User: The target is the DUF2624 domain-containing protein from Beduini massiliensis.

Target sequence: MNLKENYLHIQSLTLSKLKRICQDYQCRINDYDLNIILQIIKNNVYALVTAHYHPVLYNEIEKETNISVCHQFKPIIQDSILLF

Starting nanobody, numbered sequentially along the chain: QVQLQESGGGLVQAGGSLRLSCTVSGRTSSNDISGWFRQAAGKGREFVAAMRRSSGRTYHTDSVKGRFTISKDSAKNTMYLQMNSLKPEDTAVYYCAHLGFVYDGGYYYYSLNWGQGTQVTVSS

A model of the two together, with the target as the first chain:
Amino acid sequence: MNLKENYLHIQSLTLSKLKRICQDYQCRINDYDLNIILQIIKNNVYALVTAHYHPVLYNEIEKETNISVCHQFKPIIQDSILLF
Amino acid sequence: QVQLQESGGGLVQAGGSLRLSCTVSGRTSSNDISGWFRQAAGKGREFVAAMRRSSGRTYHTDSVKGRFTISKDSAKNTMYLQMNSLKPEDTAVYYCAHLGFVYDGGYYYYSLNWGQGTQVTVSS
């Protein structure tokens, strides 16, 4: 998998796009927590693109927000929706 | 390329402890993630713990938090998994894993490398 292409795509993600994805998944995550998630994803692209390492993202989200927020966002990561 | 060798597995009674070691050889980078996975009979590989090499930040799956500790000895290029308060459900083959950069043909790629595995058996 080409690191440069995935990195650039993920760095272009915005809070607005993430909010639209959350609406489709019926996530109830406030803007403050969603911005934290966005930064975690941008800092850990390697974990996003390597499914075995998705738990790194879950752990970071839980640490920086809470278990409820992590649980709600987990399906978005699992479905690889952010890579499109 | 990165090569991984695990050791330290064995048979232990419930409530006991084991320390697994993983010696890492080959090219590594500060942004690499080293980790531990496990596979119980008839199941897929499950994430256990990981450490980002650059920051030392650690990650643990919920079922092992407070019982397992991942650490590193940079001088020996060795990663450890300290496993305390072991339970029969911890029985599995434990794999060392390394997620790192591979430079090939002028491009950077993420590469996931696995060790051969070490058996941990926890008897009740």
């Amino acid at each position: 998998m080409n690191l440069k292409e995935n990195y650039l795509h993920i760095q272009s993600l915005t809070l607005s796009k993430l909010k639209r994805i959350c609406q489709d998944y019926q996530c109830r995550i406030n803007d403050y927590d969603l911005n934290i998630i966005l930064q975690i994803i941008k800092n850990n692209v390697y974990a996003l693109v390597t499914a075995h390492y998705h738990p790194v993202l879950y752990n970071e989200i839980e640490k920086e927000t809470n278990i409820s927020v992590c649980h709600q966002f987990k399906p978005i990561i699992q479905d690889s929706i952010l890579l499109f | 390329q990165v090569q991984l060798q695990e050791s330290g597995g064995g048979l232990v009674q419930a409530g006991g402890s084991l320390r697994l070691s993983c010696t890492v050889s080959g090219r590594t980078s500060s942004n690499d993630i080293s980790g531990w996975f496990r596979q119980a009979a008839g199941k897929g590989r499950e994430f256990v713990a990981a450490m980002r090499r650059s920051s030392g930040r650690t990650y643990h799956t919920d079922s092992v938090k407070g019982r397992f500790t991942i650490s590193k000895d940079s001088a020996k290029n060795t990663m450890y998994l300290q496993m305390n308060s072991l339970k029969p459900e911890d029985t599995a083959v434990y794999y060392c894993a390394h997620l790192g950069f591979v430079y090939d043909g002028g491009y950077y790629y993420y590469s996931l490398n696995w060790g051969q595995g070490t058996q941990v058996t926890v008897s009740s």

All structures and outcomes discussed here are computed, and none is measured.

Is the nanobody with Leu99 to Lys, in CDR3, predicted to bind the target more strongly?

Expert: No, it is predicted to bind more weakly. Neither version has a reliable placement on the target, so contacts cannot explain the loss of swapping this hydrophobic side chain for a charged one. The starting design remains the current lead.

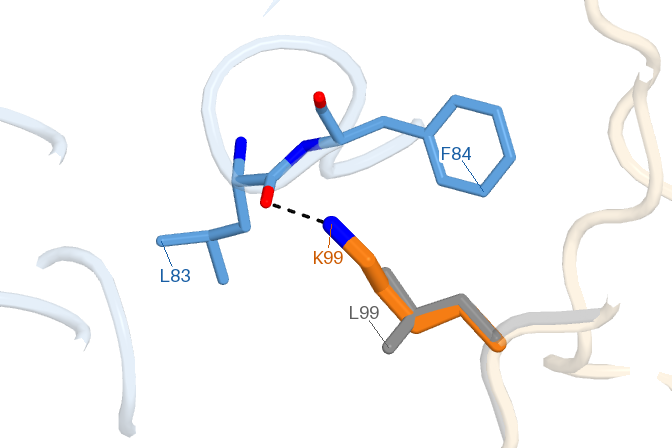
Leu99 to Lys near target Leu83 and Phe84, with the old binder overlaid on the new pose, the old side chain in gray, the new in orange and target residues in blue. Each close-up shows one of several predicted models, with close polar atoms joined by dashes; the discussion ignores those that don't recur across predictions.

User: Is predicted binding lower or higher after Arg57 to Asp, in CDR2?

Expert: Neither; essentially the same. The mutation reverses a charge, but the binding position is uncertain before and after, so it says little about which charge belongs here. Arg57 stays.

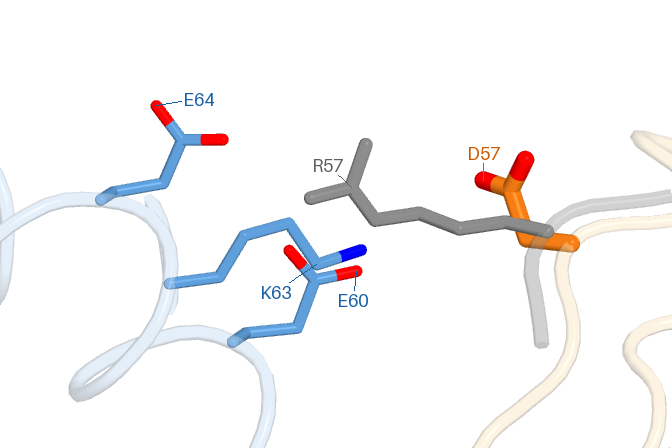
Arg57 to Asp, with target Glu60, Lys63 and Glu64.

User: Would Leu99 to Gln be a gain or a loss for binding?

Expert: A predicted loss. Glutamine is polar but neutral, which suggests that lysine's charge is not the whole problem at this position. There are still no trustworthy contacts to check that against, and Leu99 stays.

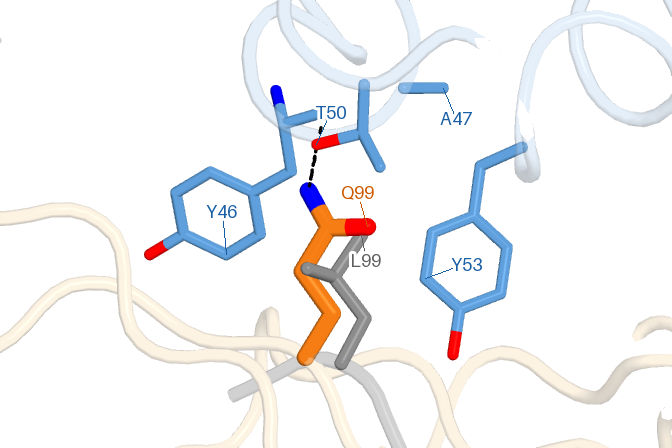
Leu99 to Gln, with target Tyr46, Ala47, Thr50 and Tyr53.

User: Tell me whether Leu99 to Met leaves the nanobody binding better or worse than the current lead.

Expert: Worse, by prediction. Methionine is hydrophobic like leucine, but longer, unbranched and more flexible, so shape may matter as well as polarity. With neither version settling on the target, that is only a guess. The current lead is unchanged.

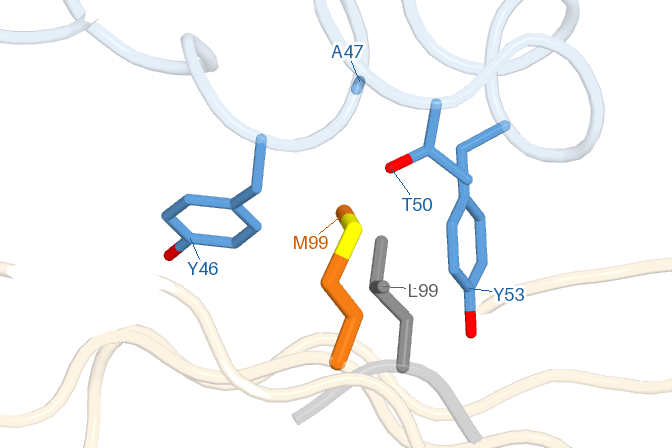
Leu99 to Met, with target Tyr46, Ala47, Thr50 and Tyr53.

User: Is Ile33 to Leu, in CDR1, an upgrade over the current lead?

Expert: Yes, it's a large predicted upgrade, and the nanobody now takes up a well-defined position. Leu33 rests against the target's Tyr53 and Val56, and its backbone forms a hydrogen bond to Tyr53.

Isoleucine and leucine have the same atoms, but isoleucine branches right beside the backbone. Moving the branch outward may let the side chain fit this hydrophobic patch while the backbone reaches the tyrosine, though there are no dependable Ile33 contacts for comparison. This variant becomes the current lead.

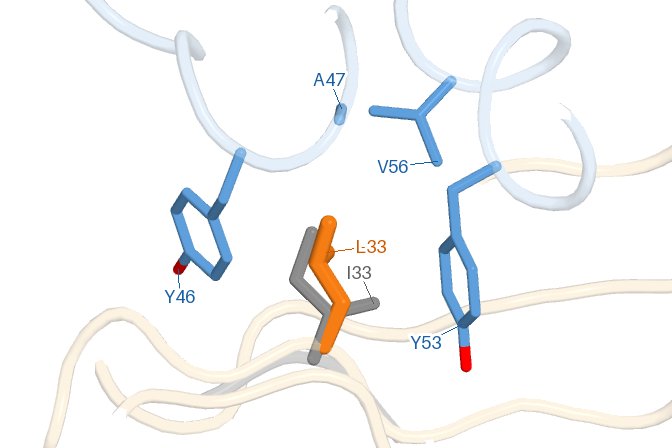
Ile33 to Leu, with target Tyr46, Ala47, Tyr53 and Val56.

User: Would swapping the current lead for its Leu99 to His variant improve our hit?

Expert: No, the prediction is a major setback. In the current lead, Leu99 nestles among the target's Tyr46, Thr50 and Tyr53, and with histidine the nanobody no longer docks convincingly. A flat, polar ring probably suits that largely nonpolar spot poorly. Leu99 is kept.

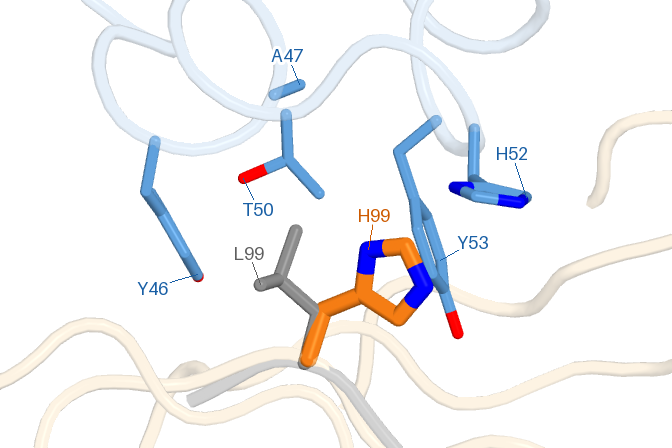
Leu99 to His, with the variant overlaid on the earlier pose beside target Tyr46, Ala47, Thr50, His52 and Tyr53.

User: Is the variant with Tyr110 to Leu, in CDR3, predicted to bind more strongly?

Expert: Yes, it appears to bind more strongly in the prediction. Tyr110 lies against the target's Leu3 and Val49; leucine keeps those contacts and adds the target's Tyr46. A compact aliphatic side chain may sit better here than a long ring with a polar tip.

The rest of the interface adjusts too. The nanobody's Ala50 now meets target Tyr53, while its Leu33 leaves target Val56 and its Phe101 leaves target Tyr46. Leu110 joins Leu33 in the current lead.

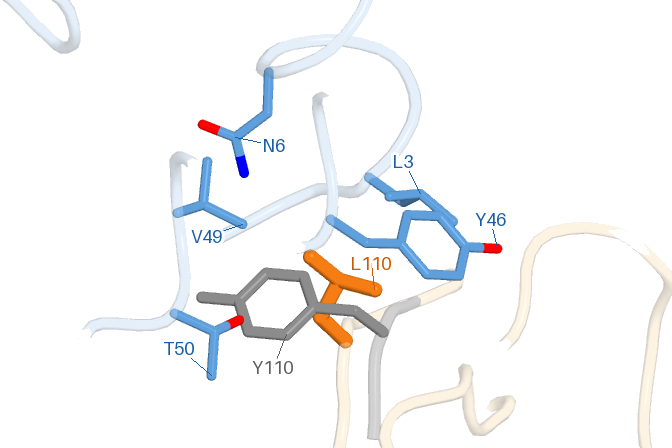
Tyr110 to Leu, with target Leu3, Asn6, Tyr46, Val49 and Thr50.

User: Is predicted binding lower or higher after Tyr108 to Leu, also in CDR3?

Expert: Lower. Tyr108 leans on the target's Leu3, and the two share a backbone-to-backbone hydrogen bond. Leucine still touches Leu3 but loses that bond, and the return of the nanobody's Phe101 to target Tyr46 does not compensate. The ring may help hold this stretch of the loop against the start of the target chain. Tyr108 stays.

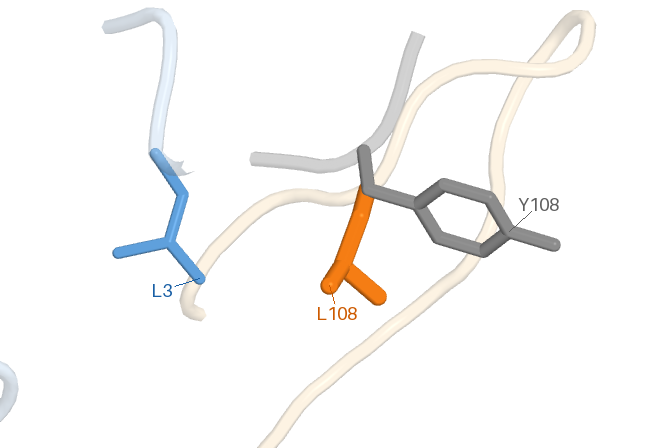
Tyr108 to Leu, with target Leu3.

User: Would Leu33 to Gly be a gain or a loss?

Expert: A predicted loss. Leu33 provides both packing and a backbone hydrogen bond at the target's Tyr53. With glycine the nanobody adopts a different pose, in which residue 33 only grazes target Phe84. Glycine could in principle make the same backbone bond, so the leucine side chain seems to be what keeps it in place. Leu33 is retained.

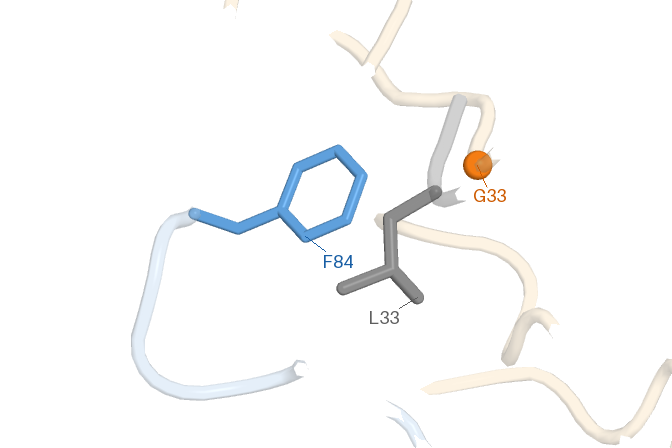
Leu33 to Gly, with the old binder overlaid on the new pose near target Phe84.

User: Tell me whether Leu112 to Ala, in CDR3, leaves binding better or worse.

Expert: Worse, as modelled. Leu112 presses against the target's His52 and Tyr53, whereas alanine makes no lasting contact, presumably because it is too short.

The effect spreads. The nanobody loses Leu33's hydrogen bond to target Tyr53, Ala50's contact with the same tyrosine, and Tyr109's contact with target Asn2. Its Leu33 and Phe101 regain target Val56 and Tyr46 respectively, but that is not enough. The current lead stands.

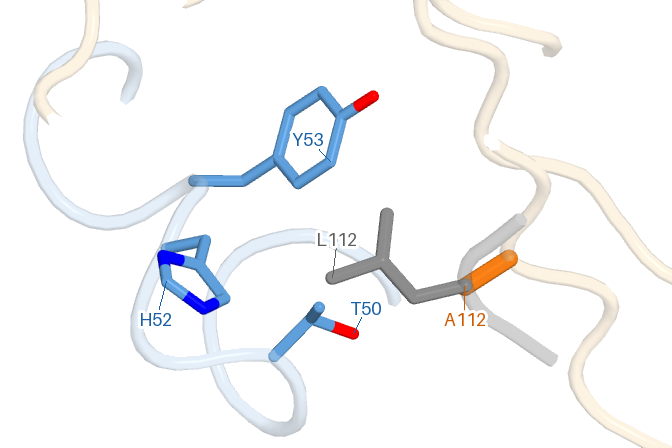
Leu112 to Ala, with target Thr50, His52 and Tyr53.

User: Is Phe101 to Pro, in CDR3, an upgrade?

Expert: Yes, it's a predicted upgrade. Phe101 touches the target's Leu3, while proline sits against the target's Tyr46 instead. Proline's ring often stacks well on aromatic side chains, and it restricts the backbone, so better packing, a stiffer loop or both could be responsible. The current lead now carries Leu33, Pro101 and Leu110.

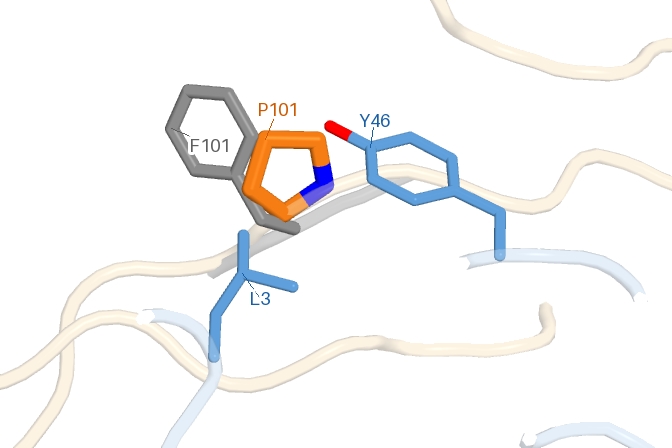
Phe101 to Pro, with target Leu3 and Tyr46.

User: Would swapping in Arg52 to Gly, in CDR2, improve our hit?

Expert: No, it is predicted to be a severe setback. The nanobody's Arg52 forms a hydrogen bond with the target's Asn44. Glycine has no side chain to do that, and the nanobody moves to another pose, where residue 52 just brushes target Asp79. The arginine's long polar reach may help orient the binder, although glycine could also loosen the loop. Arg52 stays.

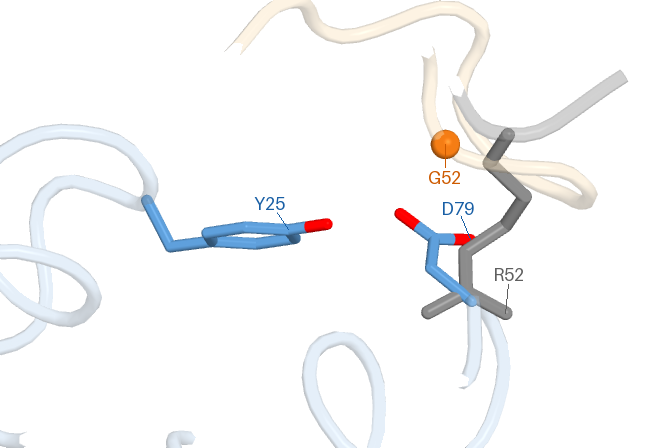
Arg52 to Gly, with the old binder overlaid on the new pose near target Tyr25 and Asp79.

User: Is Leu99 to Met, made this time on the current lead, predicted to bind more strongly?

Expert: No, it is predicted to bind far more weakly. Methionine touches the same target residues as leucine, Tyr46, Thr50 and Tyr53, so the visible changes lie elsewhere. The nanobody's Leu33 parts from target Ala47, its Gly35 loses a backbone hydrogen bond to target Tyr53, and its Tyr109 parts from target Met1.

Methionine's different shape may nudge the surrounding interface out of alignment. Since lysine, glutamine and histidine also fare worse, this site seems to need leucine's shape as well as its nonpolar character. Leu99 remains.

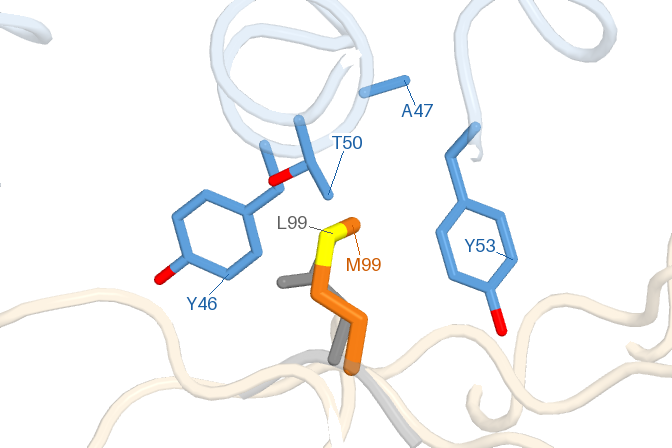
Leu99 to Met, with target Tyr46, Ala47, Thr50 and Tyr53.

User: Is predicted binding lower or higher after Tyr108 to Phe?

Expert: Neither; about the same. Phenylalanine preserves both the packing against the target's Leu3 and the backbone hydrogen bond with it. Only the hydroxyl is removed, so that group appears to contribute little. The current lead keeps Tyr108.

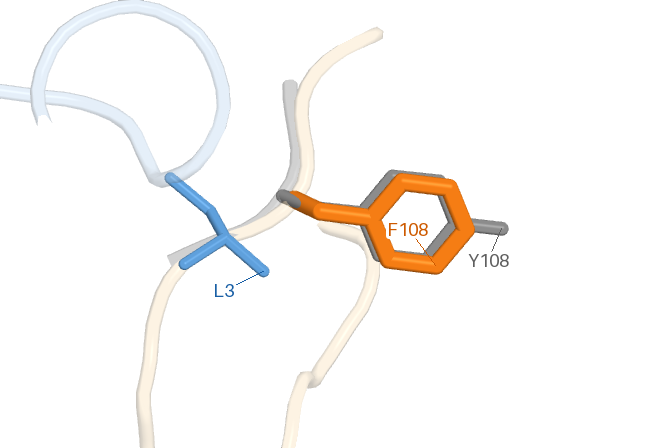
Tyr108 to Phe, with target Leu3.

User: Would Leu112 to Gly be a gain or a loss?

Expert: A large predicted loss. Like alanine, glycine gives up leucine's contacts with the target's His52 and Tyr53. The nanobody also loses Leu33's contact with target Ala47, along with Gly35's backbone hydrogen bond and Ala50's packing at target Tyr53. Both shortenings disturb the cluster around that tyrosine, suggesting that leucine's bulk supports it. Leu112 stays.

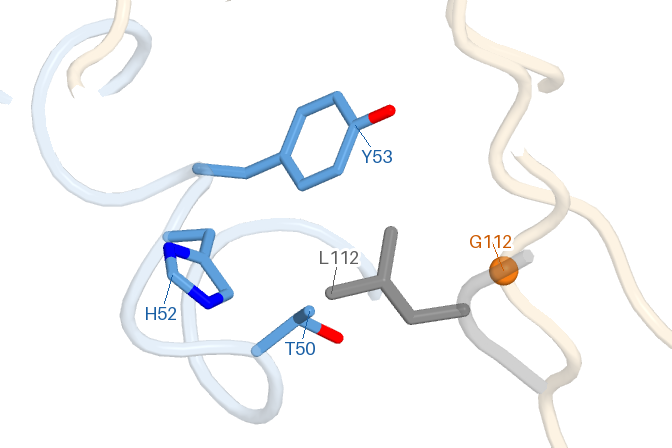
Leu112 to Gly, with target Thr50, His52 and Tyr53.

User: Tell me whether Tyr108 to Ile leaves binding better or worse.

Expert: Worse, according to the prediction. Isoleucine keeps the packing and the backbone hydrogen bond with the target's Leu3, but the nanobody's neighboring Tyr109 comes away from target Met1 and Asn2.

That bond alone is therefore not sufficient. With phenylalanine tolerated and both leucine and isoleucine weaker, the likeliest reading is that an aromatic ring positions this part of CDR3 best. The current lead is unchanged.

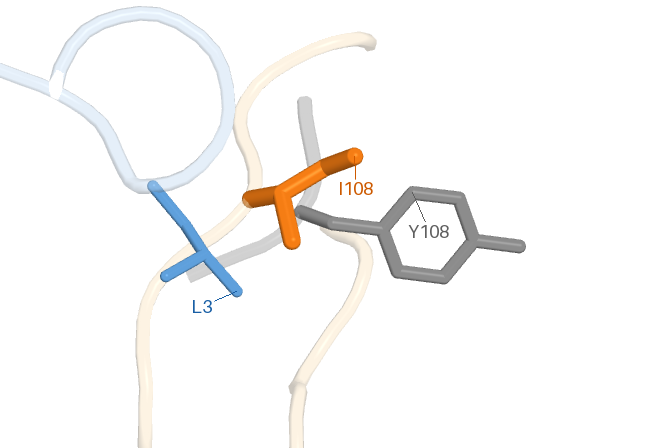
Tyr108 to Ile, with target Leu3.

User: Is Ala50 to Phe, in CDR2, an upgrade?

Expert: No, it's a steep predicted downgrade. The nanobody's Ala50 fits against the target's Tyr53, and with phenylalanine no credible binding position emerges. The methyl group already reaches the tyrosine, so a large ring probably crowds it. Ala50 is kept.

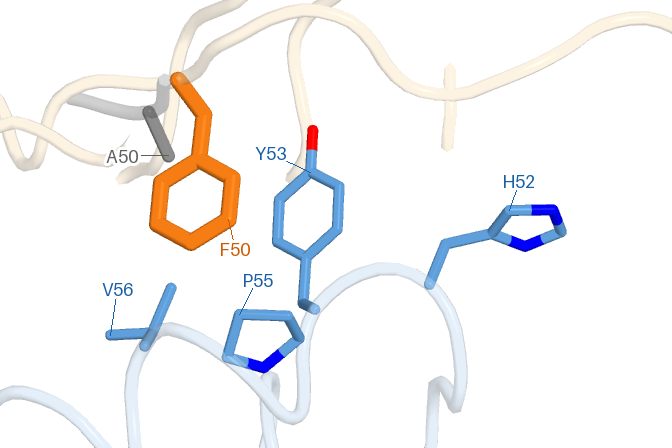
Ala50 to Phe, with target His52, Tyr53, Pro55 and Val56.

User: Which design comes out best across these steps, and what does this target want from a binder?

Expert: The best combines Ile33 to Leu, Phe101 to Pro and Tyr110 to Leu. It is predicted to bind far better than the starting nanobody, with a confidently modelled interface.

Final sequence: QVQLQESGGGLVQAGGSLRLSCTVSGRTSSNDLSGWFRQAAGKGREFVAAMRRSSGRTYHTDSVKGRFTISKDSAKNTMYLQMNSLKPEDTAVYYCAHLGPVYDGGYYYLSLNWGQGTQVTVSS

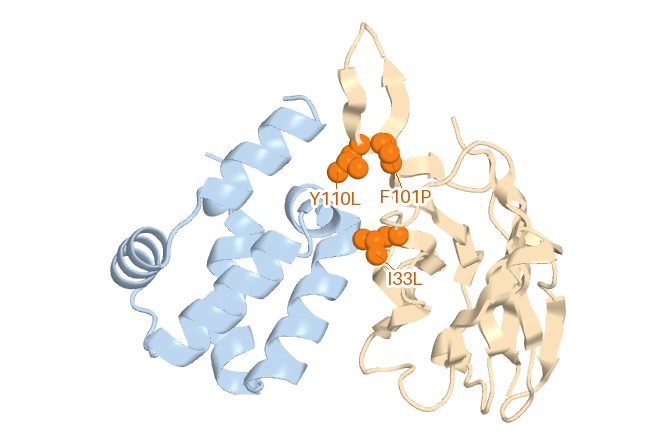
The whole final complex, with the target in pale blue, the binder in pale orange and side chains that differ from the start as orange spheres.

The predictions favor a close, mostly hydrophobic fit around the target's Tyr53 and Tyr46. The nanobody surrounds Tyr53 with leucines at 33, 99 and 112, a small alanine at 50, framework Phe37, and backbone hydrogen bonds from residues 33 and 35. At Tyr46, compact Pro101 and Leu110 are preferred to the aromatic residues they replace.

At the edges, the predictions favor an aromatic ring at binder position 108, against target Leu3, and keeping Arg52 for its hydrogen bond to target Asn44. The nanobody's Arg57 also forms a salt bridge with target Glu60 while lying near the like-charged Lys63, but its value is unsettled because its only mutation precedes a reliable pose.

They disfavor stripping the side chain from binder positions 33, 52 or 112, placing a bulky ring at 50, using leucine or isoleucine at 108, and exchanging Leu99 for a polar residue or even for methionine.